User: The target is a CENP-V/GFA domain-containing protein from Vibrio: MANTGKCLCGNVSLTVESVTGEVLACHCQSCRRWASGAFMPFNAGESIALDGVDSIKIHQSSDHGERAFCSNCGSSLYFFYKPDSTYMVSTGLFEDTSSFSLTKQIFTEEKPSFYELS

The starting nanobody, numbered sequentially, is: QVQLVESGGGSAQPGGSLRLSCAVSGSISGIEAMGWFRQAPGKQRELVARIETSDGSTNYADSVKGRFTISRDNGWNTVYLQSNSLKPEDSAVYYCNVEYRLKYRKLTLFYWGQGTQVTVSS

Folding the sequences together gives this model.
């Protein structure tokens, strides 16, 4: 259960092999349009499992990436980075966040001035 | 896409038997495992039996070992659960399950049937 996260409505469960504690914040415009703020995933590696497939939609957001979300409640699930075959999994899916630490920020040149992350 | 349809549920007396079937249709080449889960009122869904397509190896919940047998047809189009020596505690909705692997993405998808009721009276 510690390796499994759920979307807001509970229709989708996502299981990772291990929960890494290193969280990044992505400030690019695509992530901000998607998340209404920085998208803050952790790197789940190359393999994940999904339950609730009827409620999963995948959007090809660029040549390099796919964004999965719950079609019922809209929760972001993951960004899949094709060049590295990496699942960047939404930290918001997990109830226990005690091991998470924000360790990296990317696309800071695209970050709007109205917010700061320390 | 994979579609699952269960059948064979119903009522039984203690000590009786039921044979559950699950017809699997759609794209079956990515299926790595098939199984049965069950859920009684007020309880969480639990694994009953699982069979891997790679080598036919099986897993059973301790509560059903020796009483239930999972099997399949040669083409993996149907998976069965032979449920013998039934007890009132076996009463639940039984769900067929398929684990489907998209190997080029290393993504495992869980597909479920709609469920079939098994009721063992006293």
């Amino acid at each position: 259960m510690a390796n499994t996260g759920k979307c807001l409505c509970g229709n989708v469960s996502l299981t990772v092999e291990s929960v890494t504690g290193e969280v990044l914040a992505c400030h690019c415009q695509s992530c901000r349009r998607w998340a209404s703020g920085a998208f803050m995933p952790f790197n789940a590696g190359e393999s994940i499992a999904l339950d609730g497939v009827d409620s999963i939609k995948i959007h090809q957001s660029s040549d390099h990436g796919e964004r999965a979300f719950c079609s019922n409640c809209g929760s972001s699930l993951y960004f899949f980075y094709k060049p590295d075959s990496t699942y960047m999994v939404s930290t918001g899916l997990f109830e226990d966040t005690s091991s998470f630490s924000l360790t990296k920020q990317i696309f800071t040149e695209e970050k709007p001035s109205f917010y700061e992350l320390s | 896409q994979v579609q699952l349809v269960e059948s064979g549920g119903g009522s039984a007396q203690p000590g009786g038997s039921l044979r559950l079937s699950c017809a699997v249709s759609g794209s079956i080449s990515g299926i790595e495992a098939m199984g049965w889960f069950r859920q009684a009122p007020g309880k969480q869904r639990e694994l009953v039996a699982r069979i891997e397509t790679s080598d036919g190896s099986t897993n059973y919940a301790d509560s059903v070992k020796g009483r239930f047998t999972i099997s399949r047809d040669n083409g993996w189009n149907t998976v069965y659960l032979q449920s013998n020596s039934l007890k009132p505690e076996d009463s639940a909705v039984y769900y067929c399950n398929v684990e489907y692997r998209l190997k080029y993405r290393k993504l495992t998808l869980f597909y479920w049937g709609q469920g079939t009721q098994v009721t063992v009276s006293s």

Reply: All structures and binding effects here are computed predictions, not measurements.

User: If we swap in L109->S and Y111->I, does the binder hold onto the target any differently?

Reply: Yes, its predicted hold is far weaker. In the binder's CDR3 loop, L109 rests against target L50 and V53, and Y111 against V53. The design has no reliable placement, perhaps because serine removes hydrophobic contact.

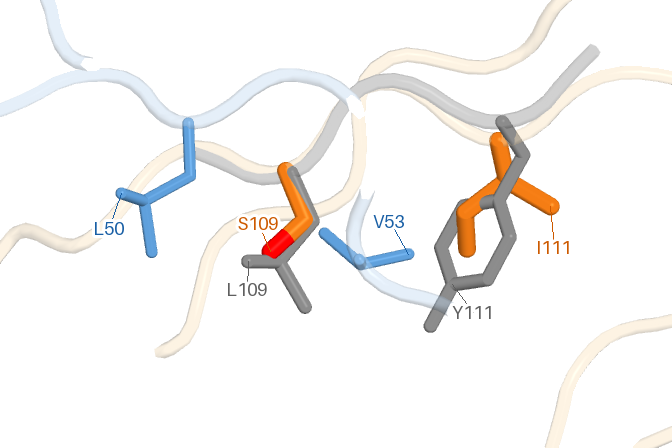
L109->S and Y111->I by target L50 and V53, with old side chains gray, new ones orange and target residues blue. Here and below, any dashes link polar atoms that lie close in one sampled model; the discussion ignores those that don't recur across predictions.

User: Is it true that T108->S and L109->F would leave binding unaffected?

Reply: No, predicted binding drops. Binder T108 touches target A49 and forms backbone hydrogen bonds with I48 and L50. Serine loses a methyl and phenylalanine adds bulk, but an uncertain pose leaves the cause unclear.

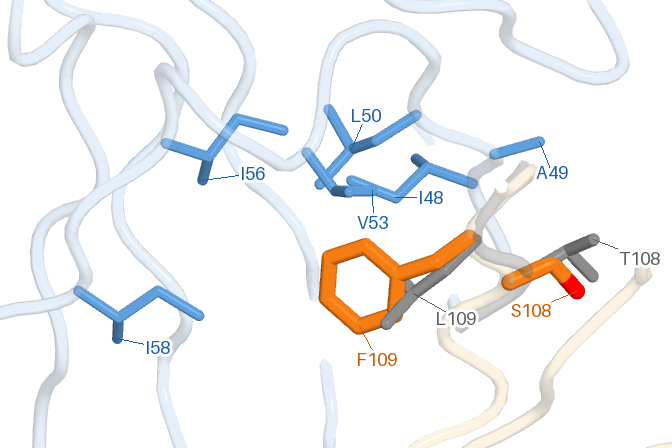
T108->S and L109->F by target I48, A49, L50 and V53.

User: Comment on whether K106->W, T108->F, L109->N and F110->M favor binding.

Reply: They strongly disfavor predicted binding, and no clear pose emerges. Tryptophan cannot keep binder K106's salt bridge to target E46, and asparagine plausibly suits the target's hydrophobic L50 and V53 poorly.

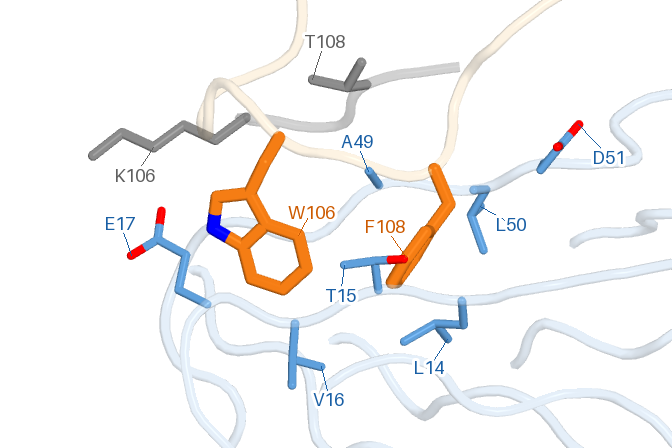
K106->W and T108->F overlaid on the parent pose, with target A49, L50 and D51.

User: True or false: Y104->S with L107->I would outperform the parent sequence.

Reply: True, it is predicted to, and it becomes the parent sequence. Binder 107 trades contact with target I48 for Y87 while keeping L50, so isoleucine's branching may fit better. Binder 104 makes no lasting contact either way, but could also contribute.

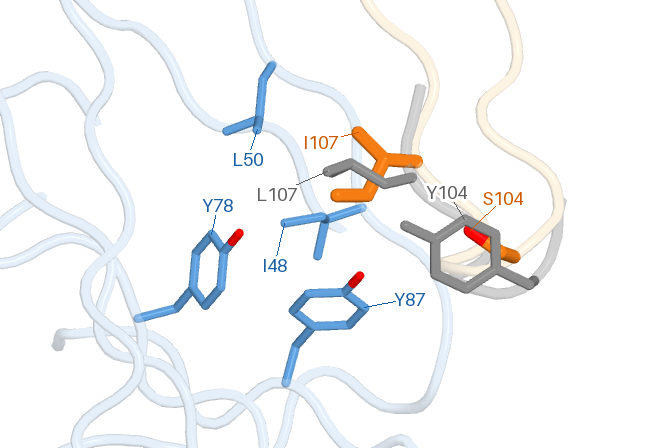
L107->I and Y104->S, with target I48, L50, Y78 and Y87.

User: Do R105->Y, K106->Q, I107->Q and T108->M change the binder's hold?

Reply: Yes, the modelled hold weakens greatly, with no dependable pose. Binder R105 and K106 pair with target E66 and E46, respectively. Removing both charges while making 107 polar probably undermines the interface.

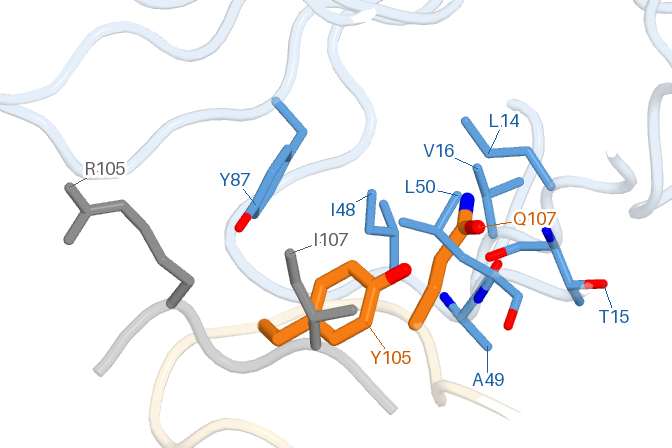
R105->Y and I107->Q overlaid on the parent pose, with target I48, L50 and Y87.

User: Would T108->A and F110->M leave binding unaffected?

Reply: No, computed binding falls sharply. Binder T108 and F110 both touch target A49, and F110 also meets D51. Smaller or more flexible replacements may cover them less well, though the new placement is uncertain.

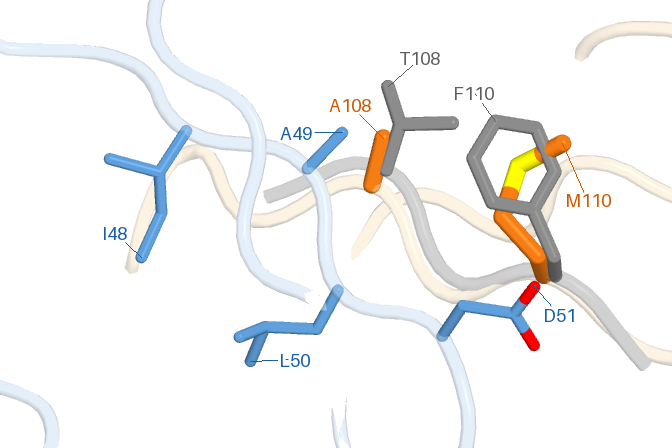
F110->M and T108->A by target I48, A49, L50 and D51.

User: Do L109->F and F110->E favor or disfavor binding?

Reply: They heavily disfavor it in the prediction. The pose is unresolved, but glutamate replaces a binder ring lying against target D51, so charge repulsion is plausible.

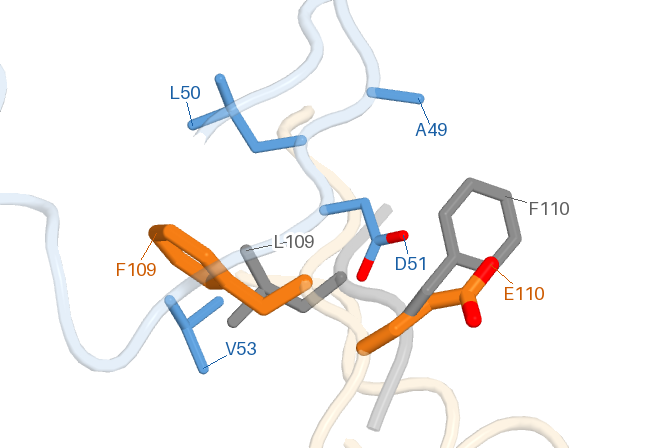
F110->E and L109->F by target A49, L50, D51 and V53.

User: True or false: Y100->W, K106->R, L109->F and F110->L would beat the parent sequence.

Reply: True, predicted binding improves, and all four carry forward. Binder R106 hydrogen-bonds to target S47 instead of forming the E46 salt bridge. Binder F109 keeps target L50 and V53, perhaps covering them more fully, while L110 keeps D51 but leaves A49. Binder I107 gains target I48, and position 100 still lacks steady contact. No single mutation can take the credit.

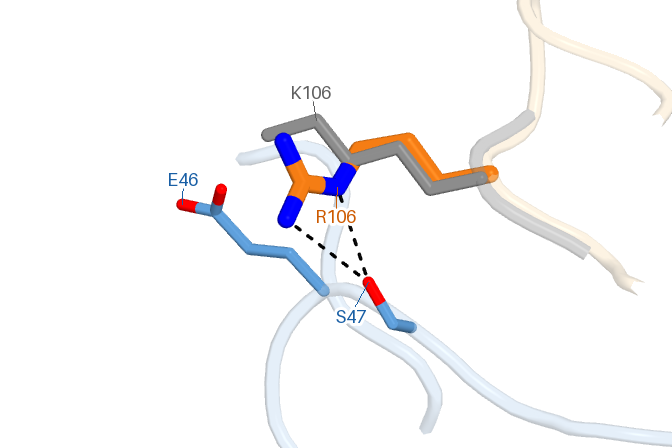
K106->R by target E46 and S47.

User: With R106->K, I107->L and L110->H, does the binder hold on differently?

Reply: Yes, it is expected to hold far less well. Binder K106 regains the salt bridge to target E46 but loses the backbone bond to I48. Binder 107 and 110 keep their partners, so contacts hardly explain so large a drop.

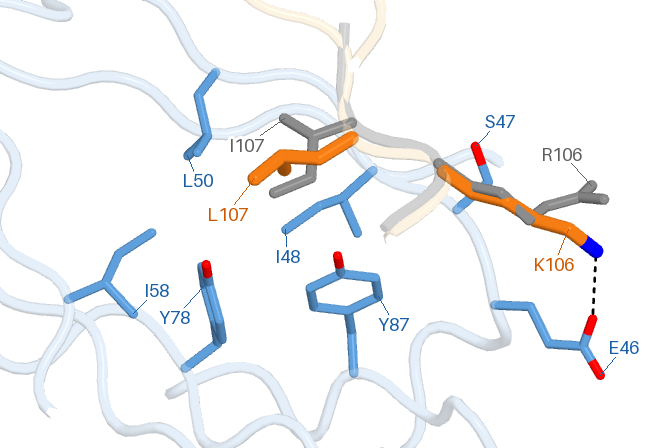
R106->K and I107->L by target E46, S47, I48, L50 and Y87.

User: Is binding unaffected by A33->V and R106->K?

Reply: No, predicted binding rises, making this the parent sequence. Binder K106 exchanges the hydrogen bond to target S47 for the E46 salt bridge, keeping its backbone bond to I48. Position 33, in CDR1, has no stable target contact before or after, though an indirect effect is possible.

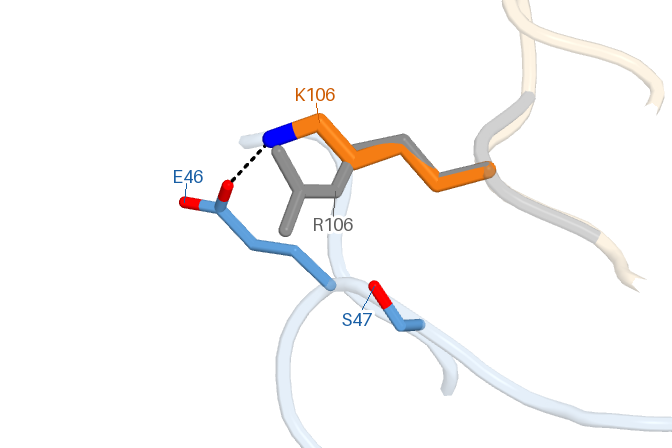
R106->K by target E46 and S47.

User: Comment on whether R105->E and T108->W favor binding.

Reply: They strongly disfavor modelled binding, leaving no trustworthy pose. Binder R105 pairs with target E66 and leans on F80. Glutamate would probably repel E66, and tryptophan may crowd the paired backbones.

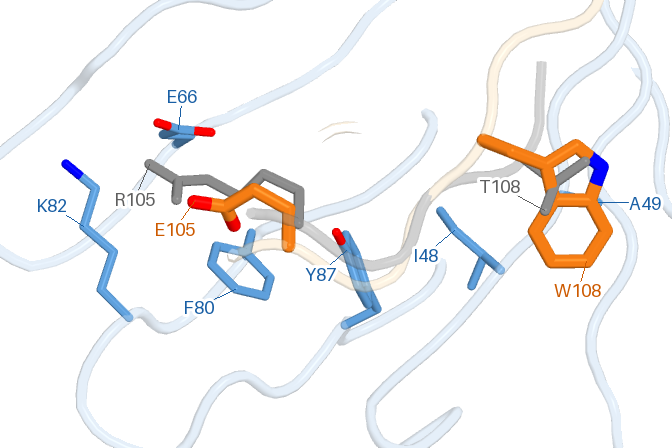
R105->E and T108->W by target I48, A49, E66 and F80.

User: True or false: I107->V with L110->T would outperform the parent sequence.

Reply: False, it is predicted to underperform badly. The shorter binder V107 no longer reaches target Y87. Binder T110 keeps leucine's contacts but offers less hydrophobic surface, so either mutation could matter.

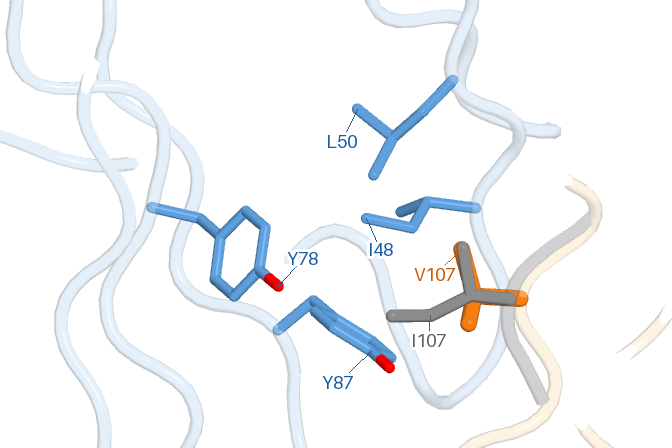
I107->V by target I48, L50, Y78 and Y87.

User: If we swap in T108->I and L110->G, does the hold change?

Reply: Yes, the computed hold is much weaker, and the placement is unclear. Glycine removes the side chain resting on target D51 and may loosen the binder backbone that pairs with L50. Isoleucine also replaces threonine's hydroxyl with hydrophobic bulk.

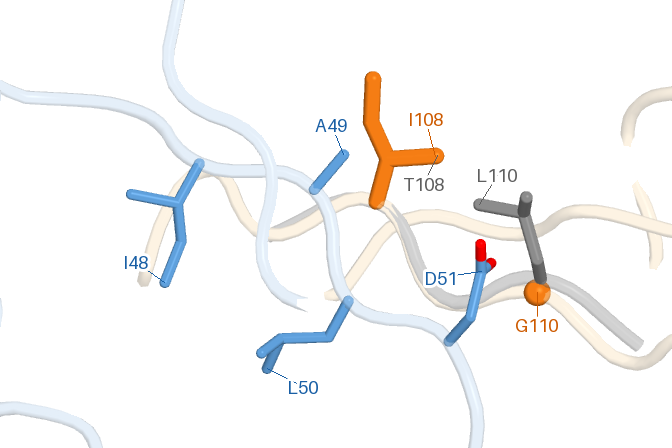
T108->I and L110->G by target I48, A49, L50 and D51.

User: Would K106->R, I107->S, L110->V and Y111->R leave binding as it is?

Reply: No, predicted binding drops steeply, without a settled pose. Serine at binder 107 and arginine at 111 probably suit the target's hydrophobic I48, L50 and V53 poorly.

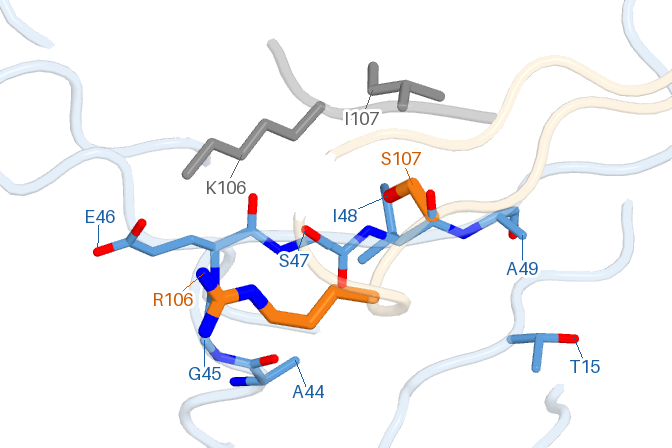
K106->R and I107->S overlaid on the parent pose, with target E46, S47 and I48.

User: Do R105->P, T108->S and F109->W favor or disfavor binding?

Reply: They greatly disfavor computed binding. The new contacts are uncertain, but proline cannot form the salt bridge to target E66 and may distort the binder's loop.

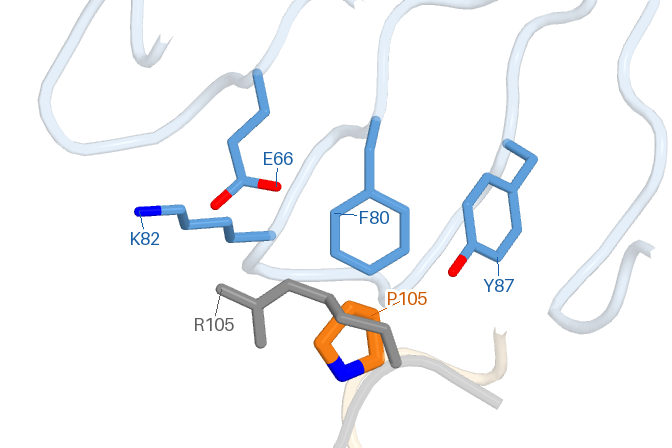
R105->P by target E66, F80, K82 and Y87.

User: True or false: I28->L, S104->E, F109->L and L110->F would beat the parent sequence.

Reply: False, the design is expected to underperform. Binder 109 and 110 return to their starting residues with unchanged partners, while 28, in CDR1, and 104 still lack steady contact. The contacts do not explain the loss.

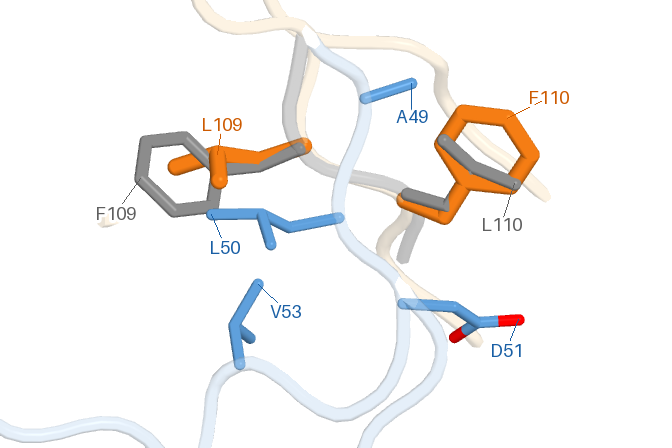
L110->F and F109->L by target A49, L50, D51 and V53.

User: Does the binder hold on differently with R105->M and F109->L?

Reply: Yes, its predicted grip is far weaker, with no convincing pose. Methionine is long but uncharged, so losing the pairing with target E66 is a likely cause, though the smaller residue at binder 109 may contribute.

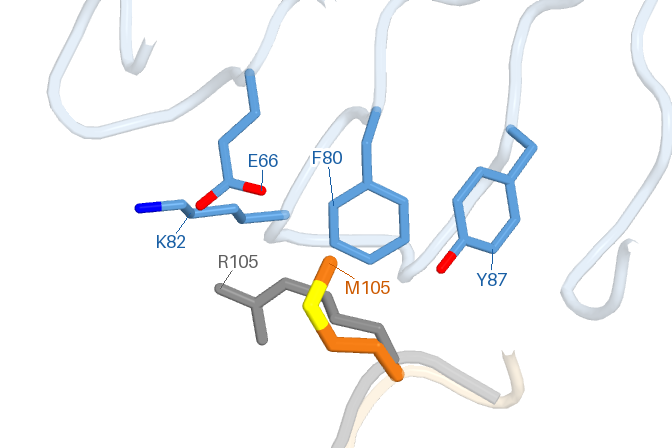
R105->M by target E66, F80, K82 and Y87.

User: Is it true that I28->L, R101->L and K106->R would leave binding unaffected?

Reply: No, modelled binding rises, and this becomes the parent sequence. Binder R106 keeps lysine's contacts, including the salt bridge to target E46. Binder 101 loses a glancing contact with target S47, and 28 still has no steady partner, so the gain has no clear explanation.

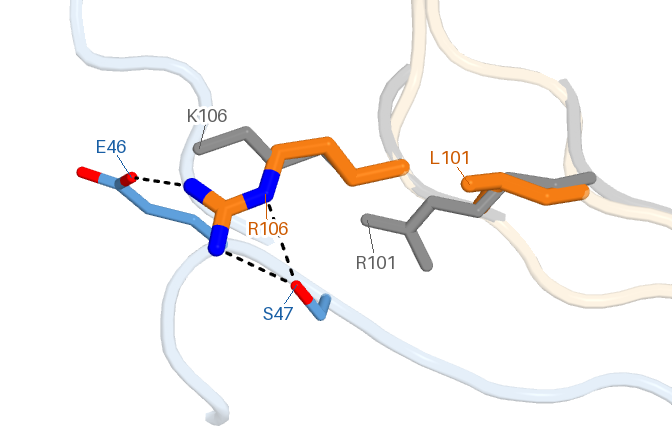
K106->R and R101->L, with target E46 and S47.

User: Comment on whether I107->T and T108->V favor binding.

Reply: They strongly disfavor predicted binding. Binder T107 keeps target L50 and hydrogen-bonds to Y87, but stops packing against I48 and Y87. Binder V108 retains threonine's contacts, suggesting that lost hydrophobic packing at 107 matters, though the missing hydroxyl at 108 might too.

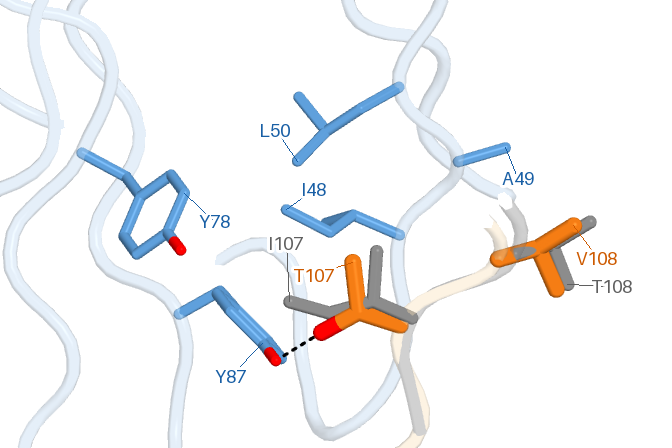
I107->T and T108->V by target I48, A49, L50 and Y87.

User: Which design is best overall?

Reply: The one that adds I28->L, R101->L and K106->R, which is predicted to bind far better than the start. It also carries A33->V, Y100->W, Y104->S, L107->I, L109->F and F110->L: QVQLVESGGGSAQPGGSLRLSCAVSGSLSGIEVMGWFRQAPGKQRELVARIETSDGSTNYADSVKGRFTISRDNGWNTVYLQSNSLKPEDSAVYYCNVEWLLKSRRITFLYWGQGTQVTVSS

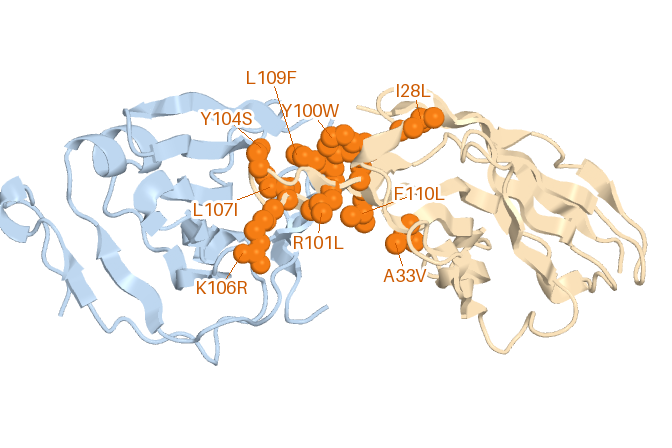
The final complex, with the target pale blue, the binder pale orange and side chains differing from the start as orange spheres.

User: What does this target want from a binder?

Reply: The predictions favor a CDR3 whose backbone at 106, 108 and 110 pairs with the target strand at I48 and L50. They favor arginine at binder 105 for target E66 and F80, and arginine or lysine at 106 for E46.

Along the strand, the preferred binder residues are I107 against target I48, L50 and Y87, T108 against A49, and F109 with L110 against L50, V53 and D51. Binder Y111 covers target V53, and framework W112 hydrogen-bonds to D51.

The predictions argue against removing the positive charge at 105, replacing T108, or putting small or polar residues at 107, 109 or 110. Because every design combines mutations, these preferences for individual positions remain inferences.